# Fitting an antibody to a phage CI repressor

The target, a bacteriophage CI repressor from Sodalis (possibly a single domain): MNYSTKPILTINFKAGGGAVLDRIIQSYGFDTKIEYCKHLGITASNLSMRYKRDLYPSDLVVKCLVNTGVRMEWLTGGQ

The starting antibody Fv: VH: QVQLQQSGAELVRPGTSVKVSCKASGYTSEDDYMEWIKQRPGQGLEWIGVIDPEEGDANYNEKFRVKATLTADKSSSTAYMQLSSLTSDDSAVYFCARDDFDYWGQGTLVTVSA VL: DIVMTQAAPSVPVTPGESVSISCRSSKSLLDEQLGDDLFWFLQRPGQSPQVLIYRDFDRLSGVPDRFSGSGSGTAFTLRISRVEAEDVGVYYCMQMEGSPLTFGSGTRLEIK

Folding the sequences together gives this model.
């Protein structure tokens, strides 16, 4: 095996999804959550519920990385 | 308990504008958005749009993008919907709703009559 | 836009029996984090609509357990058992998965 026995990323898949969502919105350069929703065709209520459940938004992270090209370590973990 | 109180019925002429208000009282979270819904007799329910009262920005159903303007005054906890260039097709009951539609205003009847 | 279809404009029922109201969406409403992002509303005569069933078939607190939602993806059912006179009204499905929000055309429940 040529990969590190230590993970490259530290992600808590069970919590902190709201902070990740905030970084996603920042990555696109939107000023508000509604601008993000409008651009991606999702509803404000859908996004609000994702914040309330605070689950890791893996689907939106992948889309953000593809669309914006921000550093994966920062987006996923705040590093 | 959250209550949404809408302004009273409006009887207006074609080509004019009308502004409907929706005042929230009781507990509301700062993340609550205000939704606006149109109901014509026999036409069911149509979503007009949503406003974030804290930021003041809105997203519209494209069908209503020119017809409706959503605003909010957070100091008075009141959201507004202005309808412009009124026609008979705009005659309807208009509702505000909040918190994933748990709370609805009582509706505002707008009648456009020559 | 996601089109919501309620094929039956009305459904008659005898009090005490059960009915089912159908709703179909033109696209899947299954959200990976939220479940099926479909709501059911009742509008009684002269009243504002009221939510009965939230996304992923969660019943609103205070709604009797004789109301239940089921389905997946694009086909959904609201079941009302032991129908009572107070259940008369128009039932709407609505999706919140994609903007704009869209409603079904409504199904009127009528007591025979």

The site is a largely helical stretch of the target from Asp31 to Asp59, rich in lysine and arginine. The antibody's heavy chain faces Thr32, Ile34, Lys38, Ala44 and Lys52, while its light chain faces Gly41, Thr43, Asn46, Met49 and Arg50. Numbering runs sequentially along each chain, not by an antibody convention. Every structure and outcome here comes from computation, and none has been measured at the bench.

## Around the target's Ala44 and Gly41

Heavy-chain Val50 rests against the target's Ala44. What does the longer side chain of Val50→Met do? The mutant ranks worse than the starting design and cannot be placed reliably on the target. There may be too little room for methionine.

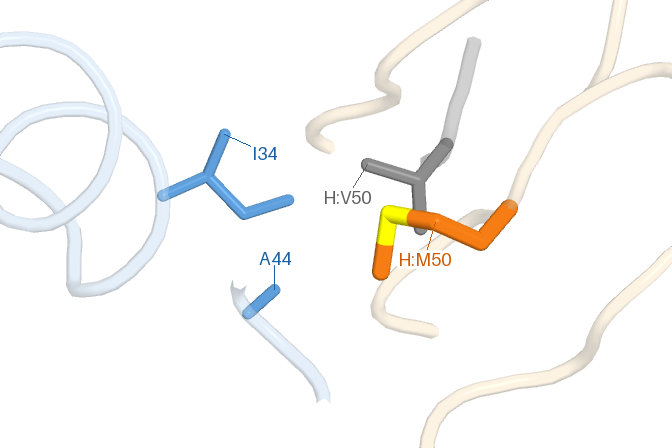
Heavy-chain Val50→Met near target Ile34 and Ala44, with the old side chain gray, the new one orange and the target's residues blue. Here and below, any dashes link polar atoms that lie close in one sampled model; some don't hold up in repeat predictions, and the text doesn't count them.

Light-chain Ser99 forms a backbone-to-backbone hydrogen bond with the target's Gly41. How does Ser99→Gly fare? It is predicted to be harmless but no gain, so serine stays. The bond survives, as might be expected of one that needs no side chain.

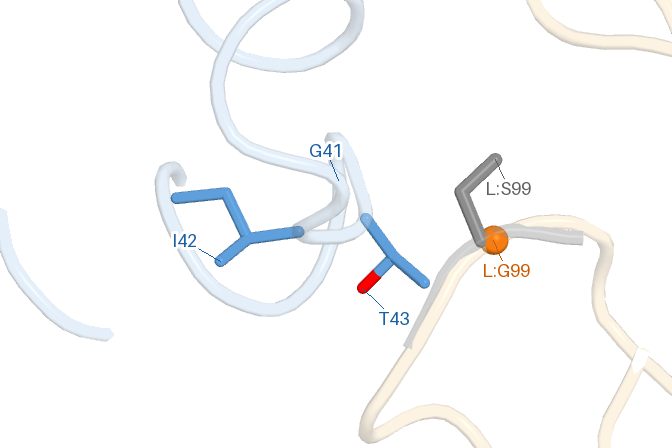
Light-chain Ser99→Gly beside target Gly41, Ile42 and Thr43.

Heavy-chain Tyr33 also touches the target's Ala44. What happens when Tyr33→Phe removes its hydroxyl? The modelled interface improves, and this becomes the best design so far. The ring now meets target Lys33, Ile34 and Ser48 as well as Ala44, although a few contacts elsewhere lapse. Without a polar tip to accommodate, it probably settles more easily against this partly hydrophobic patch.

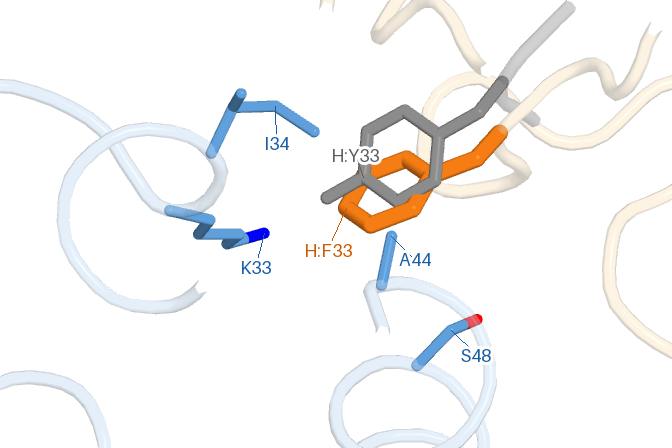
Heavy-chain Tyr33→Phe with target Lys33, Ile34, Ala44 and Ser48.

With heavy-chain Phe33 seated on that patch, what comes of the larger ring in Phe33→Trp? The calculation strongly disfavors it. Tryptophan keeps target Lys33 and Ala44 but loses Ile34 and Ser48, and heavy-chain Val50 parts from Ala44. The double ring seems too bulky to sit as phenylalanine does.

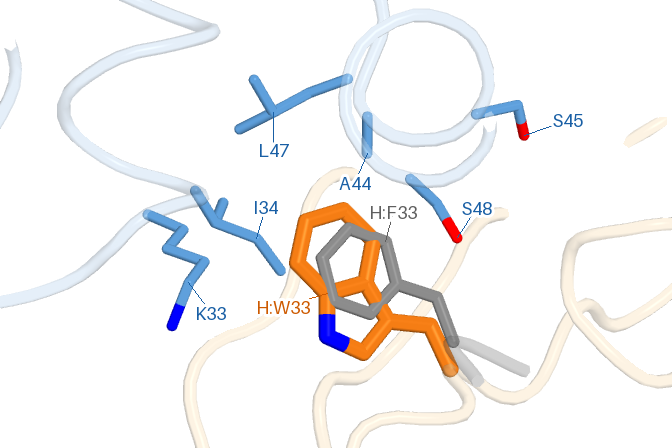
Heavy-chain Phe33→Trp among target Lys33, Ile34, Ala44, Ser45, Leu47 and Ser48.

## Along the target's Thr32 and Lys38

Heavy-chain Asn59 lies against the target's Lys38. How does the calculation judge Asn59→Lys? The mutant ranks worse than the best design so far. The contact remains, and heavy-chain Asp31 gains a salt bridge to target Lys33, but putting lysine beside lysine plausibly costs more than that gains.

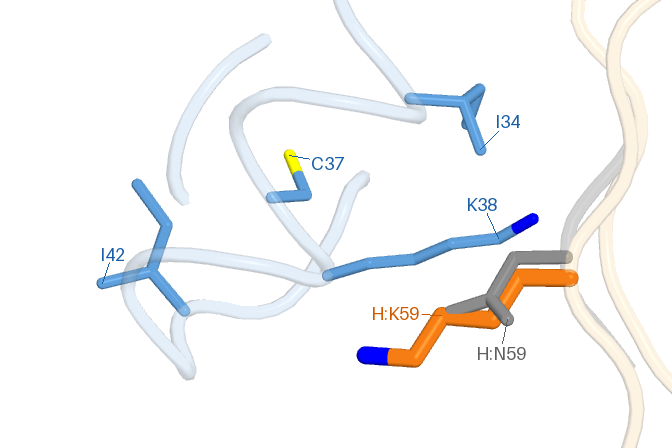
Heavy-chain Asn59→Lys near target Ile34, Cys37, Lys38 and Ile42.

Next door, heavy-chain Ala58 hydrogen-bonds to the same Lys38 through its backbone. What is the effect of Ala58→Lys? It is predicted to be harmful. The backbone bond persists, so the contacts do not explain the decline, though extra positive charge near Lys38 could contribute.

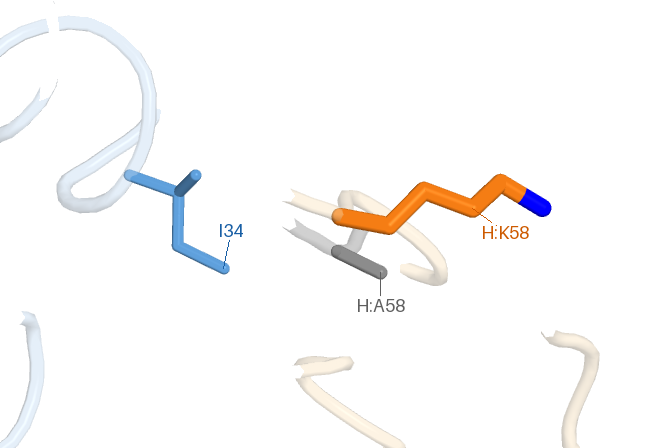
Heavy-chain Ala58→Lys near target Ile34.

Heavy-chain Val50 and Asn59 touch the target's Ala44 and Lys38, respectively. Where does Val50→Arg/Asn59→Arg lead? The modelled interface deteriorates sharply, leaving no dependable binding arrangement. Crowding at the first position and repulsion at the second would both fit the earlier mutants, but their shares cannot be separated.

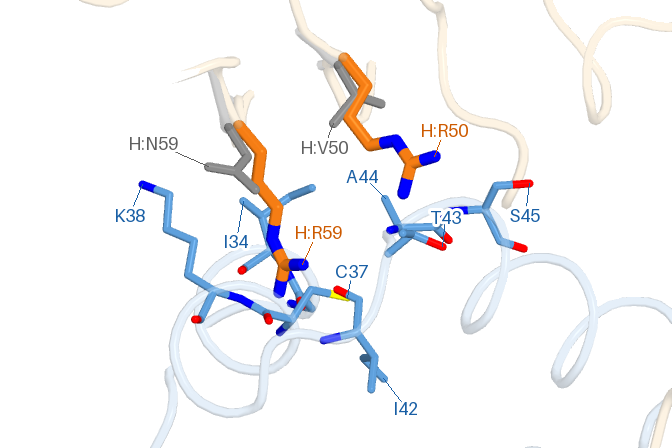
Heavy-chain Val50→Arg/Asn59→Arg, laid onto the earlier design's pose, with target Lys33, Ile34, Lys38, Ala44 and their neighbors.

Heavy-chain Asp32 forms a salt bridge with the target's Lys52, and heavy-chain Glu55 touches its Thr32. What does Asp32→Glu/Glu55→Leu bring? The ranking hardly moves, and the pair is not kept. Glutamate preserves the bridge and leucine still reaches Thr32, suggesting that this second contact needs no charge.

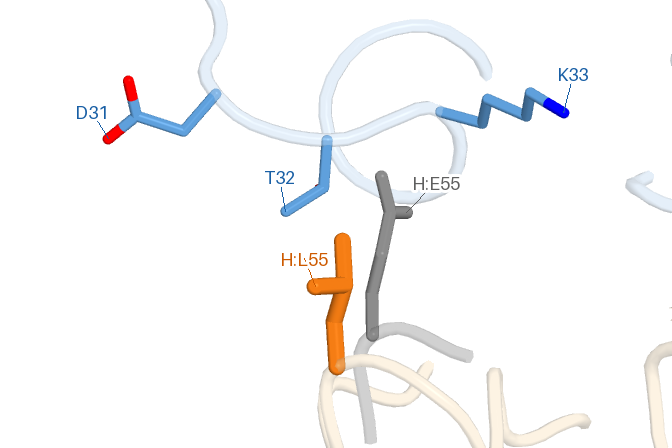
Heavy-chain Glu55→Leu beside target Asp31, Thr32 and Lys33.

Light-chain Asp31 hydrogen-bonds to the target's Asn46 and pairs with its Arg50, though it also sits near the like-charged Asp59. What if light-chain Asp31→Gly joins heavy-chain Val50→Phe/Ala58→Ile, at the positions meeting target Ala44 and Lys38? The mutant ranks far worse, and its placement is too uncertain to yield contacts. Added bulk and the loss of aspartate's polar bonds are both suspects.

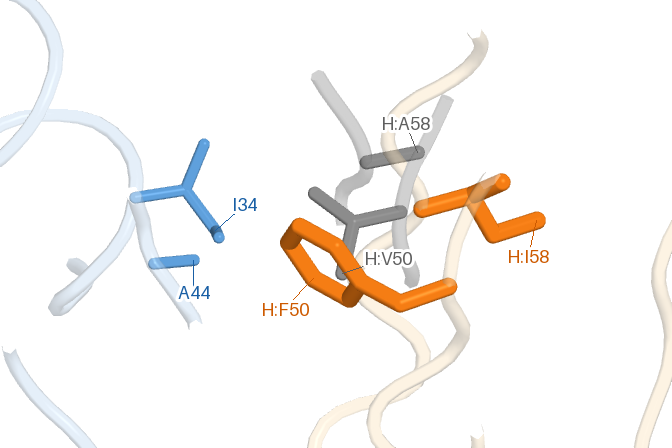
Heavy-chain Val50→Phe/Ala58→Ile with target Ile34 and Ala44.

## Near the target's Ser45 and Lys52

Heavy-chain Asp99 hydrogen-bonds to the target's Ser45 and Ser48 and forms a salt bridge with Lys52, while heavy-chain Glu55 still touches Thr32. What follows from Glu55→Asn/Asp99→Gly? The pair is predicted to be tolerated, without displacing the best design so far. Asparagine keeps the Thr32 contact, but glycine only grazes Lys52. Other acids may compensate, since heavy-chain Glu35 now bonds to Ser45 and heavy-chain Asp100 to Ser48.

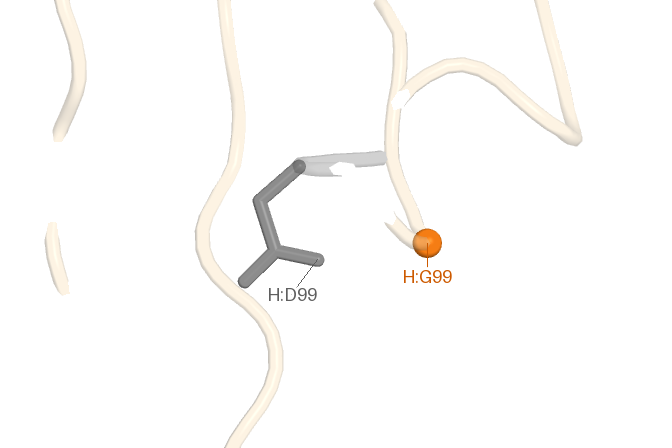
Heavy-chain Asp99→Gly, with the old binder laid onto the new pose and no target residue near enough to draw.

Heavy-chain Asp100 also pairs with the target's Lys52. Light-chain Met96 leans on the target's Ser45 and bonds to Thr43 through its backbone. How does heavy-chain Asp100→Thr fare together with light-chain Met96→Ala? The calculation favors this mutant, and both mutations are carried forward. Threonine touches Lys52 without a salt bridge, and alanine keeps the backbone bond while giving up Ser45. Less crowding or fewer clustered acids might help, but the contacts show no clear cause, and neither mutation can be credited alone.

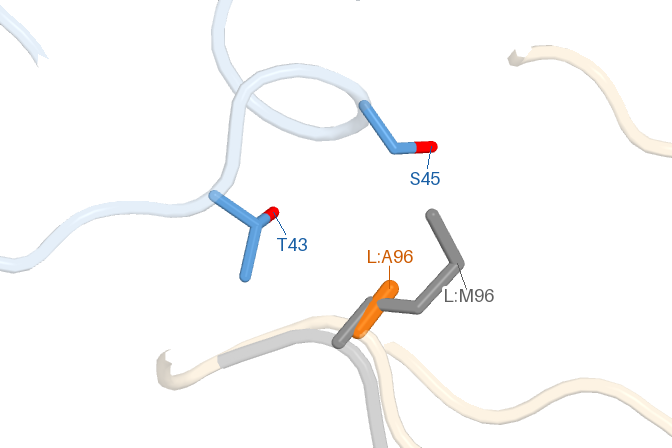
Light-chain Met96→Ala beside target Thr43 and Ser45.

## From the target's Ile34 across to Asp59

Heavy-chain Glu55 touches the target's Thr32, heavy-chain Asp57 hydrogen-bonds to Thr32 and contacts Ile34, and heavy-chain Asn59 meets Lys38. What does Glu55→Lys/Asp57→Tyr/Asn59→Tyr do to this edge? It is predicted to be damaging. Lysine still touches Thr32 and both tyrosines reach Ile34, but the hydrogen bonds from heavy-chain positions 57 and 58 disappear. The new packing apparently fails to repay those losses, and the lysine may also be unwelcome near target Lys33.

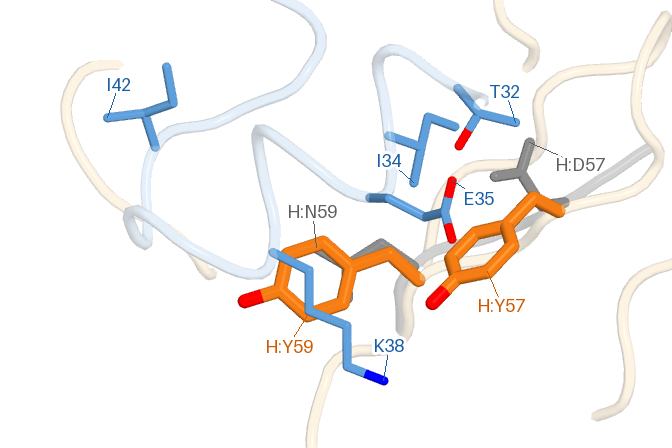
Heavy-chain Asp57→Tyr/Asn59→Tyr with target Thr32, Ile34, Glu35, Lys38 and Ile42.

Back at heavy-chain Val50, against the target's Ala44, what does Val50→Pro change? The modelled interface is about as good as before, and valine stays. Proline retains the Ala44 contact. It is compact, unlike methionine, arginine and phenylalanine, which supports the idea of a size limit.

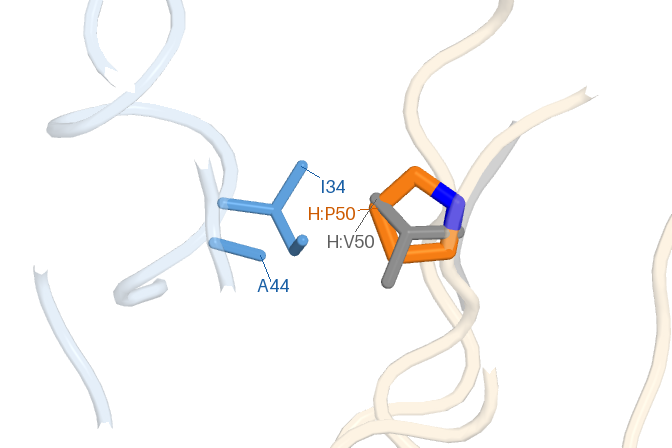
Heavy-chain Val50→Pro near target Ile34 and Ala44.

Light-chain Leu34 lies against the target's Asn46 and Met49. What results from light-chain Leu34→Pro plus heavy-chain Glu55→Asp, at the Thr32 contact? The mutant ranks about level with the best design so far and is set aside. Aspartate keeps Thr32, proline merely brushes target Asn46, Arg50 and Leu55, and light-chain Asp31 loses its bridge to Arg50. Heavy-chain Thr100 picks up Met49, perhaps offsetting the losses.

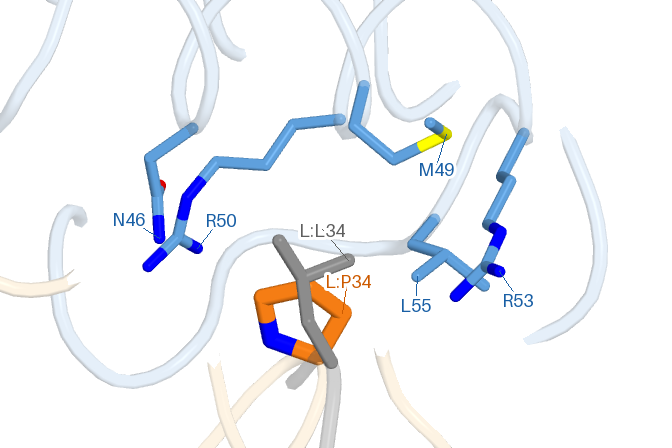
Light-chain Leu34→Pro with target Asn46, Met49, Arg50, Arg53 and Leu55.

Heavy-chain Asp32 pairs with the target's Lys52, light-chain Glu32 sits against the like-charged target Asp59, and light-chain Tyr54, in the framework, just grazes target Met49 and Arg53. How does heavy-chain Asp32→Leu fare with light-chain Glu32→Arg/Tyr54→Lys? The combination is predicted to be advantageous and is kept. Leucine nestles against target Lys33, Ser48 and Tyr51, arginine meets Asp59 without the charge conflict, and the new lysine finds no lasting partner. Heavy-chain Asp31 now bridges to Lys52 and heavy-chain Glu55 to Lys33, although light-chain Asp58 loses its bridge to Arg53. Added packing and relieved repulsion are plausible causes, but neither is tested separately.

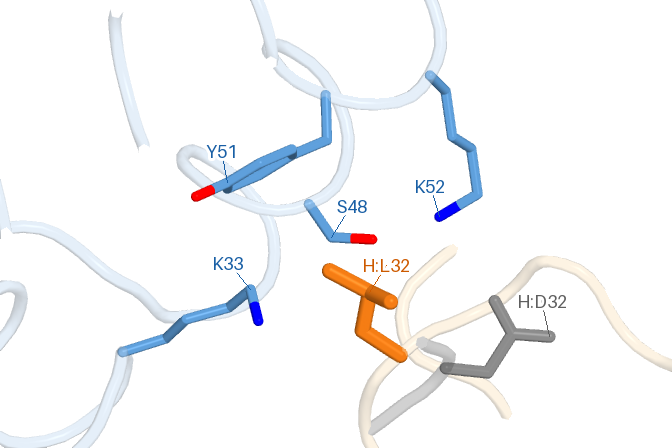
Heavy-chain Asp32→Leu among target Lys33, Ser48, Tyr51 and Lys52.

## The whole interface

The best design overall carries heavy-chain Asp32→Leu/Tyr33→Phe/Asp100→Thr and light-chain Glu32→Arg/Tyr54→Lys/Met96→Ala. It ranks far better than the start, and its interface is predicted with confidence.

Its sequence: VH: QVQLQQSGAELVRPGTSVKVSCKASGYTSEDLFMEWIKQRPGQGLEWIGVIDPEEGDANYNEKFRVKATLTADKSSSTAYMQLSSLTSDDSAVYFCARDTFDYWGQGTLVTVSA VL: DIVMTQAAPSVPVTPGESVSISCRSSKSLLDRQLGDDLFWFLQRPGQSPQVLIKRDFDRLSGVPDRFSGSGSGTAFTLRISRVEAEDVGVYYCMQAEGSPLTFGSGTRLEIK

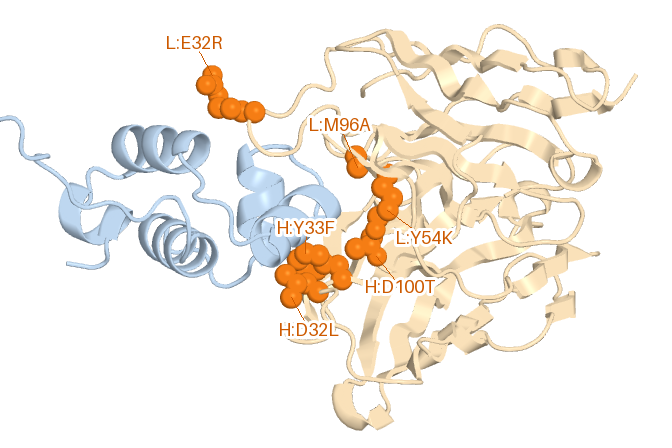
The final complex, with the target pale blue, the binder pale orange and side chains that differ from the start as orange spheres.

The predictions favor a closely fitted hydrophobic center over the target's Ile34 and Ala44: phenylalanine at heavy-chain 33, in preference to tyrosine or tryptophan, and a compact residue such as valine or proline at heavy-chain 50. Leucine at heavy-chain 32 extends this patch toward Tyr51, though its support comes from a combined mutant.

Around that center, the favored design sets acids against the target's positive charges, with heavy-chain Asp31 and Asp99 at Lys52, heavy-chain Glu55 at Lys33 and light-chain Asp31 at Arg50. Not every acid appears essential, as heavy-chain 55, 99 and 100 accept neutral residues in some combinations. The design also keeps heavy-chain Asp57 bonded to Thr32 and has arginine at light-chain 32, facing the target's Asp59. Light-chain 96 and 99 hydrogen-bond through their backbones, and small side chains suffice there.

The calculations argue against bulk at heavy-chain 50, an oversized ring at heavy-chain 33, and positive charge at heavy-chain 58 or 59, beside the target's Lys38.